Minibinder designs against lactoylglutathione lyase

Target, a bacterial lactoylglutathione lyase: MHIEHVAIWTHDLERLRSFYETYFAGQASAKYVNARKQFESYFLTFAAGARLELMQMPTVPLSQNDVAQQFTGYIHIAFSVGSREAVEALTDRLRTDGYPILDGPRTTGDGYYESSVLDPDRNRIEITI

Starting binder: DNEDQYLIQELRDDKGRPVTLTFKVKHLSRAEFDEINQIMSEYGLDKPVPKALMDRLRRKAAQ

In silico complex, binder last:
Amino acid sequence: MHIEHVAIWTHDLERLRSFYETYFAGQASAKYVNARKQFESYFLTFAAGARLELMQMPTVPLSQNDVAQQFTGYIHIAFSVGSREAVEALTDRLRTDGYPILDGPRTTGDGYYESSVLDPDRNRIEITI
Amino acid sequence: DNEDQYLIQELRDDKGRPVTLTFKVKHLSRAEFDEINQIMSEYGLDKPVPKALMDRLRRKAAQ
Repeated sequence: MHIEHVAIWTHDLERLRSFYETYFAGQASAKYVNARKQFESYFLTFAAGARLELMQMPTVPLSQNDVAQQFTGYIHIAFSVGSREAVEALTDRLRTDGYPILDGPRTTGDGYYESSVLDPDRNRIEITI
Repeated sequence: DNEDQYLIQELRDDKGRPVTLTFKVKHLSRAEFDEINQIMSEYGLDKPVPKALMDRLRRKAAQ
């Protein structure tokens, strides 16, 4: 048994797809449309591991999450990018392109070299070796 | 239930021209559904789709 995918609701499906394709080498499926529900989705496949499902439906309420405070529940997704140098390069690219860098890159107390960043919908991502 | 369900696939033809295909899910087997998604992952907007494959996809989308 393995995690086959995790999912994110968004109100800007194409922007979020473009972000994960651009920075994390996501490979998108065809767009699935359920016109009756006004539901649209993509699955993004990565080099290994779980797929990411991006979903949009207008009736889903906007998040009330406070980025400054963490709450119980799902916190982040983490991408293994292969090396310390790759962590640094991707974090620098995201910073240069105007995305928030919340922390790092640094060695954490439990021994991971990682940075913490936000996607365009302010979901937390960890970038690790 | 799948009467209003579609797959939308954006590809490039063998001459590099953009092509958008729409498939009604009710007309797709599971194998065809999976193949369409695999083709999108392999080719995307970066690789032209071979003519024979594009012709097959166009015929399926026209149903």

All structures and effects on binding described here are computed predictions, not measurements.

1. Is a binder with D4G, L7R and S41E predicted to improve on the starting design, the first incumbent? No, it is a large step backward, with no reliable bound structure. Glycine cannot form binder Asp4's salt bridge to target Arg36, and arginine puts a charge where binder Leu7 rests against target Tyr32. Any of the three substitutions could contribute.

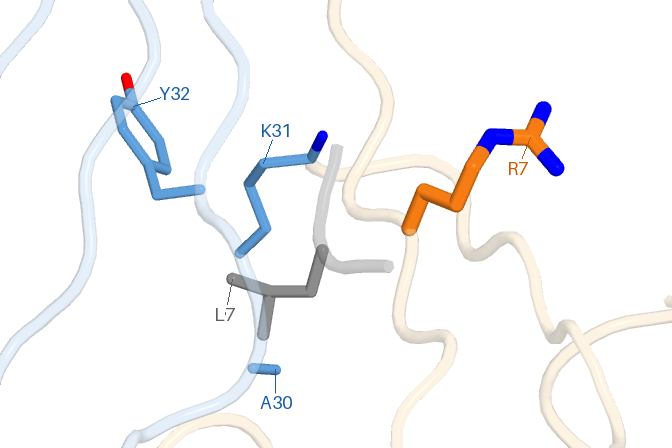
L7R, laid onto the earlier pose, with the old side chain gray, the new one orange and target Ala30, Lys31 and Tyr32 blue. These views use one predicted model apiece and draw its polar contacts as dashes; only those that persist from model to model count as bonds in the text.

2. Which way does predicted affinity move with Y6R? Sharply downward. Tyr6, in the binder's first strand, shares a backbone hydrogen bond with target Val33 and lies against its side chain. With arginine the binder finds no convincing placement, probably because a flexible, charged group suits valine poorly.

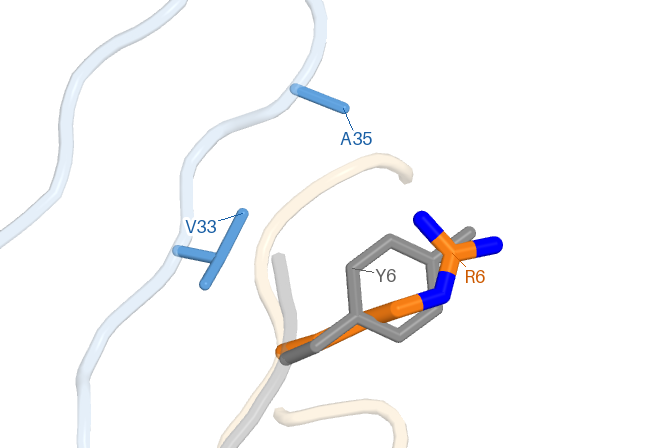
Y6R beside target Val33 and Ala35.

3. How should D4H, L7F and N37L shift affinity? It likely drops steeply. Histidine removes the negative charge facing target Arg36, and leucine lacks the amide with which binder Asn37 bonds to the backbone of target Ala30. The modelled complex is too uncertain to show what replaces these contacts.

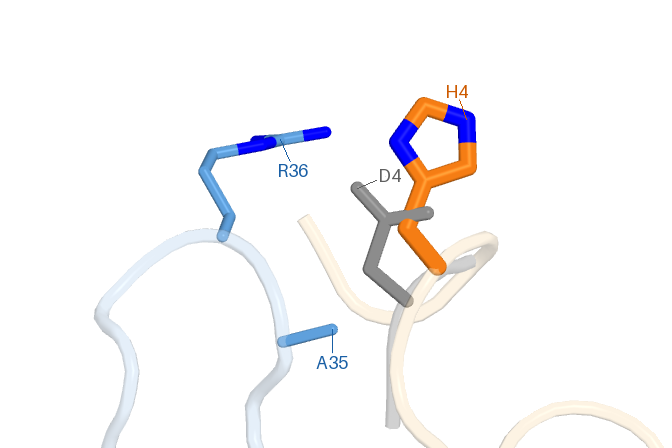
D4H, laid onto the earlier pose, near target Ala35 and Arg36.

4. Is S41F worth synthesizing for tighter binding? Yes, it is predicted to bind better and becomes the incumbent. Ser41, on the binder's first helix, only grazes target Gln27, Ala28 and Ser29. Phenylalanine settles against all three and reaches target Thr45, which plausibly explains its advantage over serine.

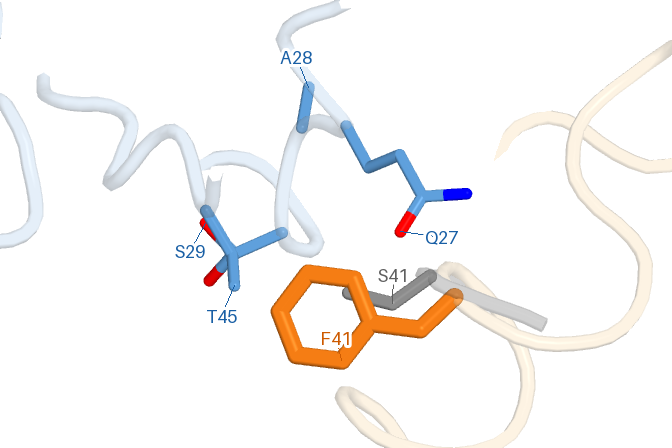
S41F with target Gln27, Ala28, Ser29 and Thr45.

5. Would you expect Y6Q to help the binder engage the target? No, it should hinder engagement badly, and no dependable pose emerges. Glutamine is neutral yet fares like arginine, suggesting that the shared problem is losing the tyrosine ring against target Val33.

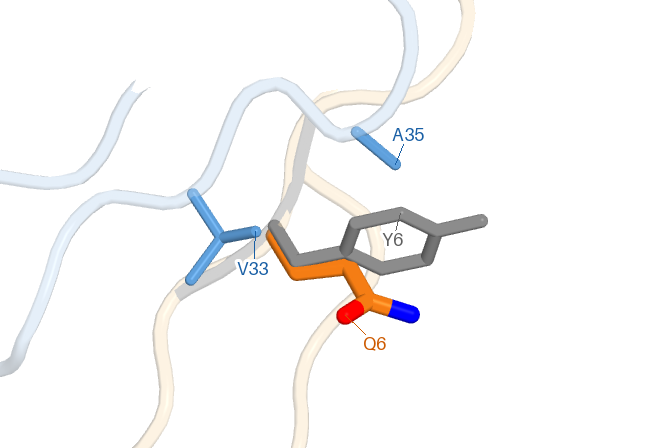
Y6Q beside target Val33 and Ala35.

6. Are Y6W and F41Q together a predicted improvement on the incumbent? No, they are a major setback. Binder Trp6 keeps the backbone bond to target Val33 but loses the packing, so an aromatic ring alone may not suffice. Binder Gln41 gains a hydrogen bond to target Thr45 while leaving target Gln27, and could share the blame.

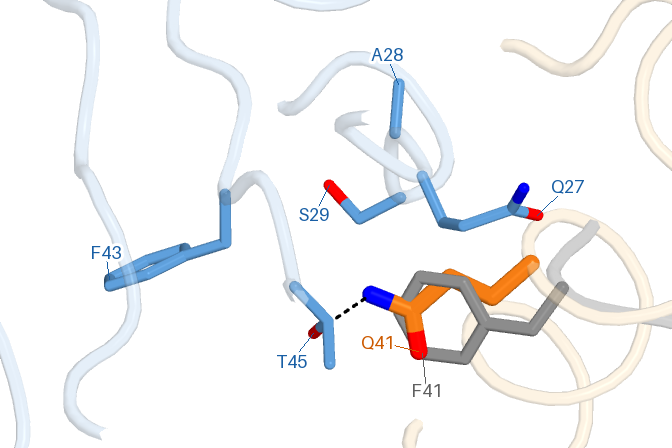
F41Q among target Gln27, Ala28, Ser29 and Thr45.

7. Where does computed affinity go with M40Q and F41A? Upward, and both substitutions carry forward. Binder Gln40 covers target Ser29 and Ala30 as methionine does. Binder Ala41 gives up much of the ring's packing but still meets target Gln27 and gains a backbone hydrogen bond with target Ala28. The helix may sit closer, though neither substitution is tested alone.

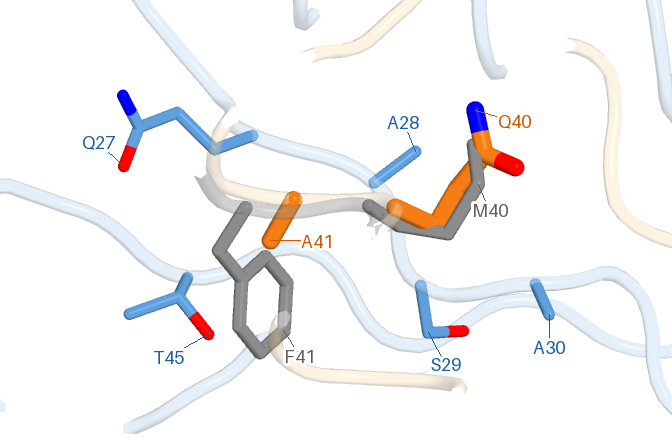
F41A and M40Q with target Gln27 through Ala30.

8. In which direction should D4S, Q5M and A41E shift affinity? Neither; it is likely unchanged, and the incumbent stays. Binder Ser4 adds a hydrogen bond to target Asn34, and binder Phe33 reaches target Tyr32. Meanwhile, binder positions 5 and 41 lose their hydrogen bonds to target Tyr32 and Ala28, respectively. Gains and losses may cancel.

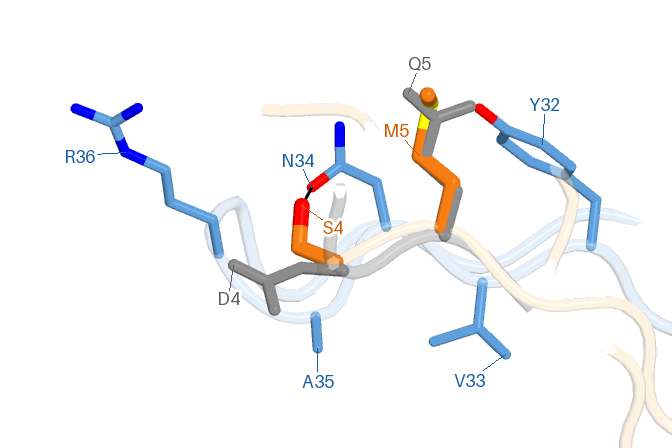
D4S and Q5M along target Tyr32 through Arg36.

9. Is a design with D1E and V25N worth making for tighter binding? No, it is predicted to bind far worse. Before and after, these binder loop positions only brush target Arg36 and Tyr32, respectively, and binder Asp4 even gains packing against that arginine. The contacts do not explain the drop.

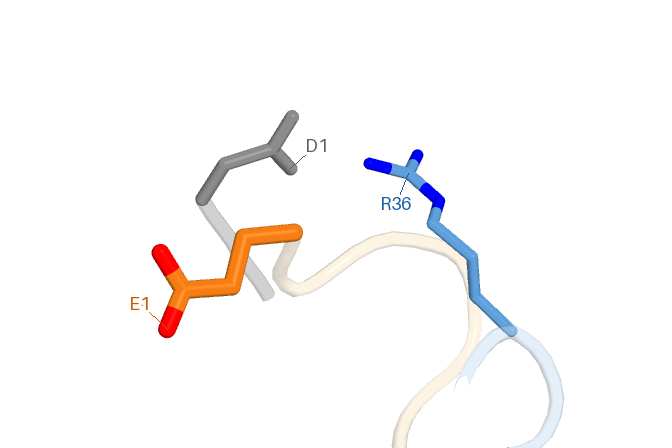
D1E near target Arg36.

10. Should I8R, Q9R and Q40G help engagement? No, they are expected to hinder it severely, leaving no trustworthy pose. Binder Ile8 normally nestles against target Lys31 and Val33, and the new arginines may repel that lysine. Glycine also removes the side chain covering target Ser29 and Ala30 and could loosen the helix.

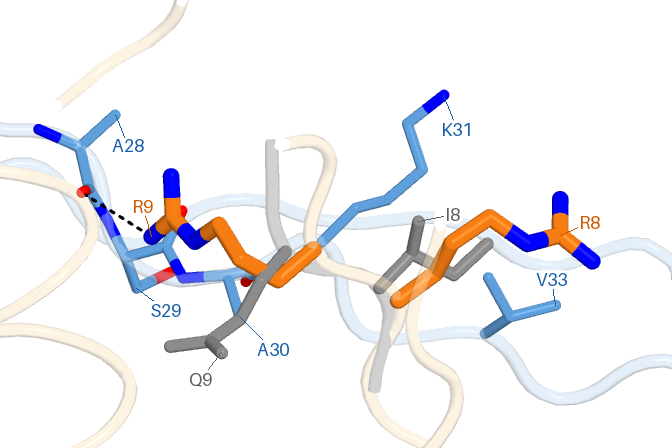
I8R and Q9R near target Ala30, Lys31 and Val33.

11. Is Q9V predicted to improve on the incumbent? No, it is roughly equal and is not kept. Either side chain only skims target Ala30, and a new contact between binder Leu7 and that alanine brings no evident benefit.

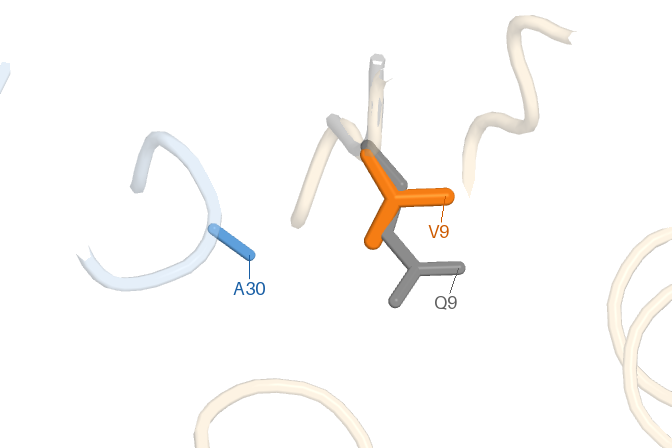
Q9V beside target Ala30.

12. Which way does modelled affinity move with Q5E, Q9L and K26R? It stays put, as does the incumbent. Binder Glu5 preserves glutamine's hydrogen bond to target Tyr32 and its packing with target Tyr32 and Asn34, as their similar shapes would suggest. Binder Leu9 hardly reaches the target, and binder Arg26 makes no lasting contact.

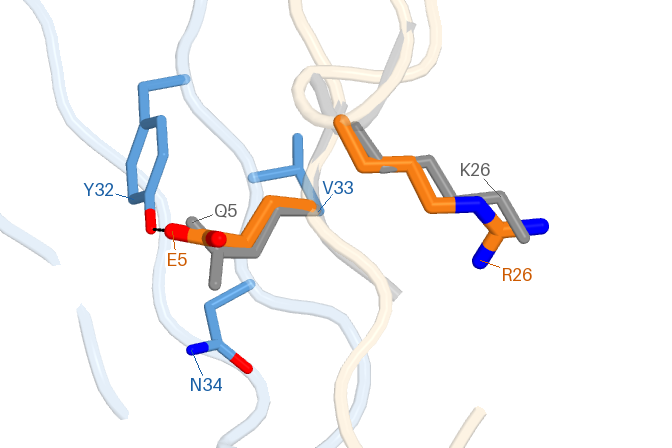
Q5E and K26R, with target Tyr32, Val33 and Asn34.

13. What shift in affinity would you predict for F33V, N37G and A41L? A large drop is likely. Binder Gly37 loses asparagine's contact with target Ser29 and its hydrogen bond to target Ala30, while binder Leu41 loses the backbone bond to target Ala28. Binder position 33 has no stable contact either way. The helix probably loses much of its hold.

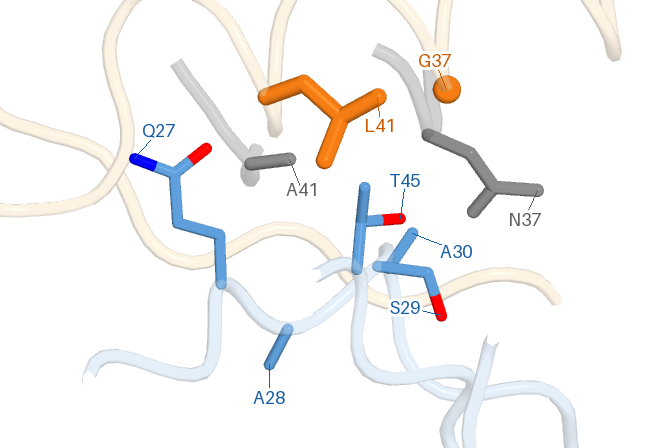
A41L and N37G facing target Gln27 through Ala30.

14. Is a design with Q9A, A41I and P48R worth synthesizing? Yes, it is predicted to bind more tightly and becomes the incumbent. Binder Ile41 trades the backbone bond to target Ala28 for packing against target Ser29, while still meeting target Gln27. Binder Leu7 and Phe33 gain contacts with target Ala30 and Tyr32, respectively. Binder Ala9 and Arg48 make little or no contact, but indirect contributions remain possible.

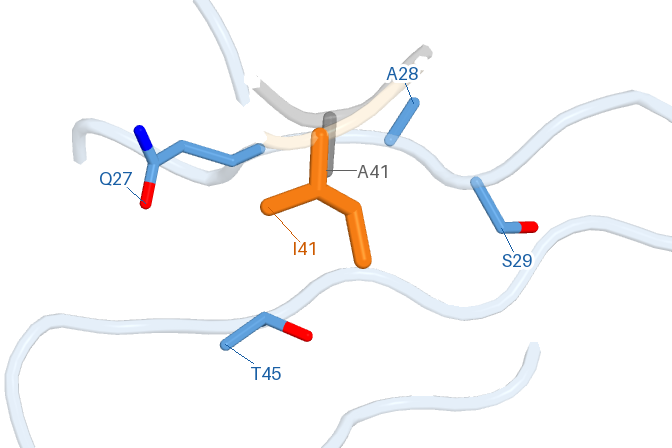
A41I with target Gln27, Ala28, Ser29 and Thr45.

15. Would you expect D4S, L7P and I41F to aid engagement? No, they should impair it greatly, and the binder's placement becomes uncertain. Proline is the likeliest cause: it lacks a backbone amide hydrogen and may distort the strand where binder Leu7 meets target Ala30 and Tyr32. The other two new residues are tolerated in earlier designs.

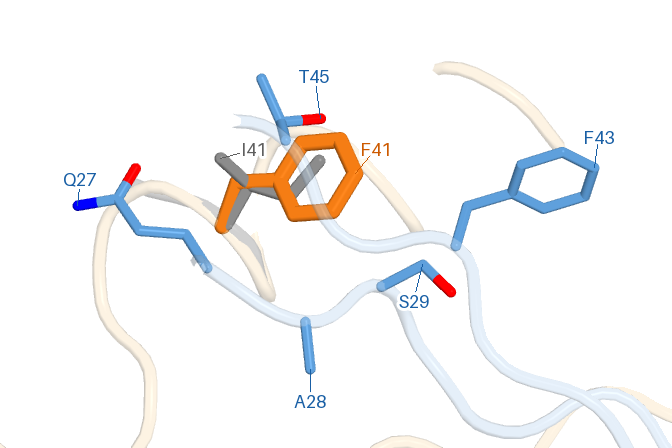
I41F among target Gln27, Ala28, Ser29 and Thr45.

16. Are D4L and L7Y predicted to improve on the incumbent? No, they are a long step backward. Both positions keep their contacts, and binder Leu4 adds packing with target Arg36. However, binder Phe33 parts from target Tyr32 and binder Ile41 from target Ser29, perhaps because the bulkier tyrosine displaces the helix.

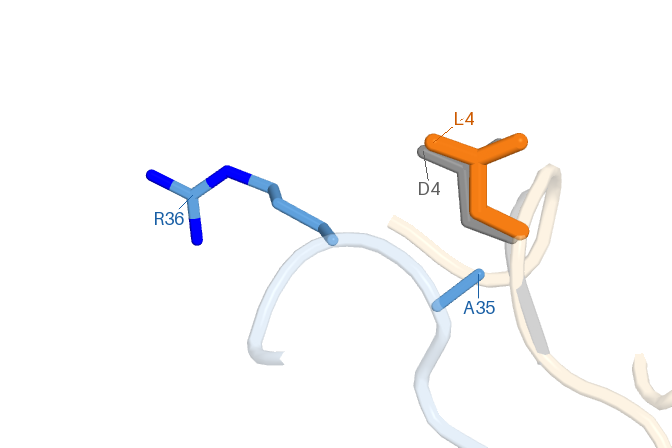
D4L beside target Ala35 and Arg36.

17. Where does predicted affinity move with I8A and I41V? Downward. Binder Ala8 retains the backbone bond to target Lys31 but loses the packing against target Lys31 and Val33, and binder Val41 falls short of target Ser29. Trimming both side chains probably buries less surface.

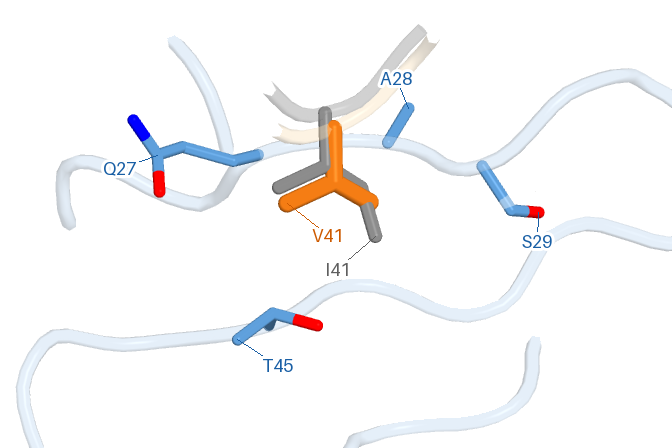
I41V with target Gln27, Ala28, Ser29 and Thr45.

18. How should Q5F, L7M and I8T shift affinity? It is expected to fall sharply. Binder Phe5 and Met7 both lose touch with target Tyr32, and binder Thr8 keeps only its backbone bond to target Lys31. Binder Ile41 also leaves target Ser29. Strand pairing apparently needs side-chain packing to support it.

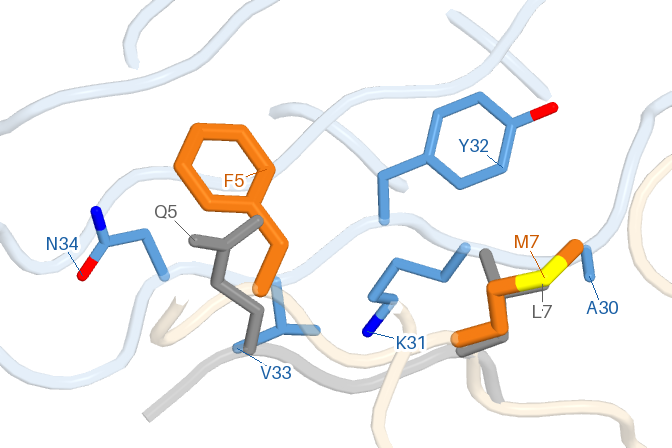
Q5F and L7M along target Ala30 through Asn34.

19. Is a design with Q5M, N37Y and I41T worth making for tighter binding? No, it is predicted to bind worse. Binder Tyr37 spreads over target Ser29, Ala30 and Phe43 but forfeits asparagine's hydrogen bond, and binder Met5 loses the one to target Tyr32. Binder Thr41 and Leu7 slip off target Ser29 and Ala30, respectively. The ring's added packing seems not to compensate.

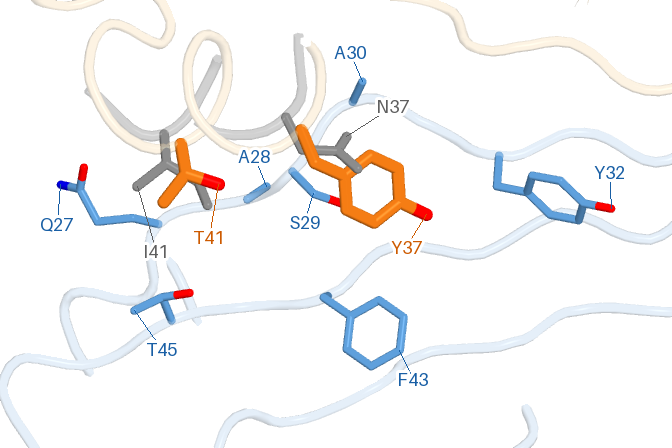
N37Y and I41T near target Gln27, Ser29, Ala30 and Phe43.

Design 14 is the best overall. It differs from the start by Q9A, M40Q, S41I and P48R, and is predicted to bind far better, with a confidently modelled interface.

Its sequence: DNEDQYLIAELRDDKGRPVTLTFKVKHLSRAEFDEINQIQIEYGLDKRVPKALMDRLRRKAAQ

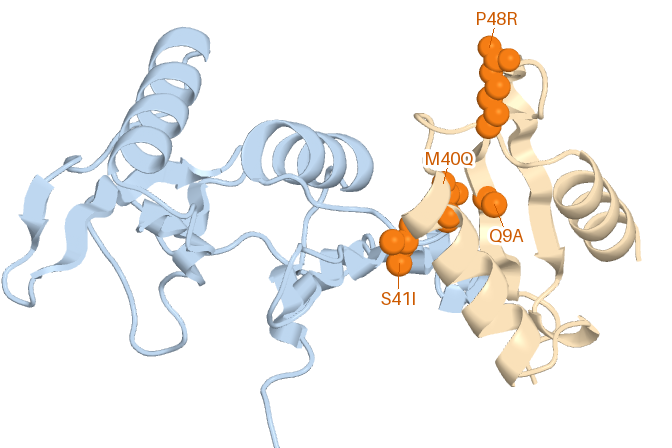
The final complex, with the target pale blue, the binder pale orange and side chains that differ from the start as orange spheres.

The predictions favor a binder strand paired with target Lys31, Val33 and Ala35 through the backbone of binder positions 8, 6 and 4. The clearest side-chain preference is binder Tyr6 against target Val33. Combined substitutions also support keeping the binder's aliphatic Leu7 and Ile8, with a hydrogen-bonding glutamine or glutamate at position 5 facing target Tyr32. The starting salt bridge to target Arg36 appears dispensable, since the best design lacks it.

On the binder's helix, the predictions favor Asn37 bonding to target Ala30, Gln40 over target Ser29 and Ala30, and Phe33 against target Tyr32. Binder position 41 accepts nonpolar side chains of several sizes, with isoleucine in the best design, while position 9 is permissive. The predictions argue against arginine or proline at binder positions 6 to 8, smaller residues at position 8 and glycine on the helix's contact face, although of these only the change at position 6 is tested alone.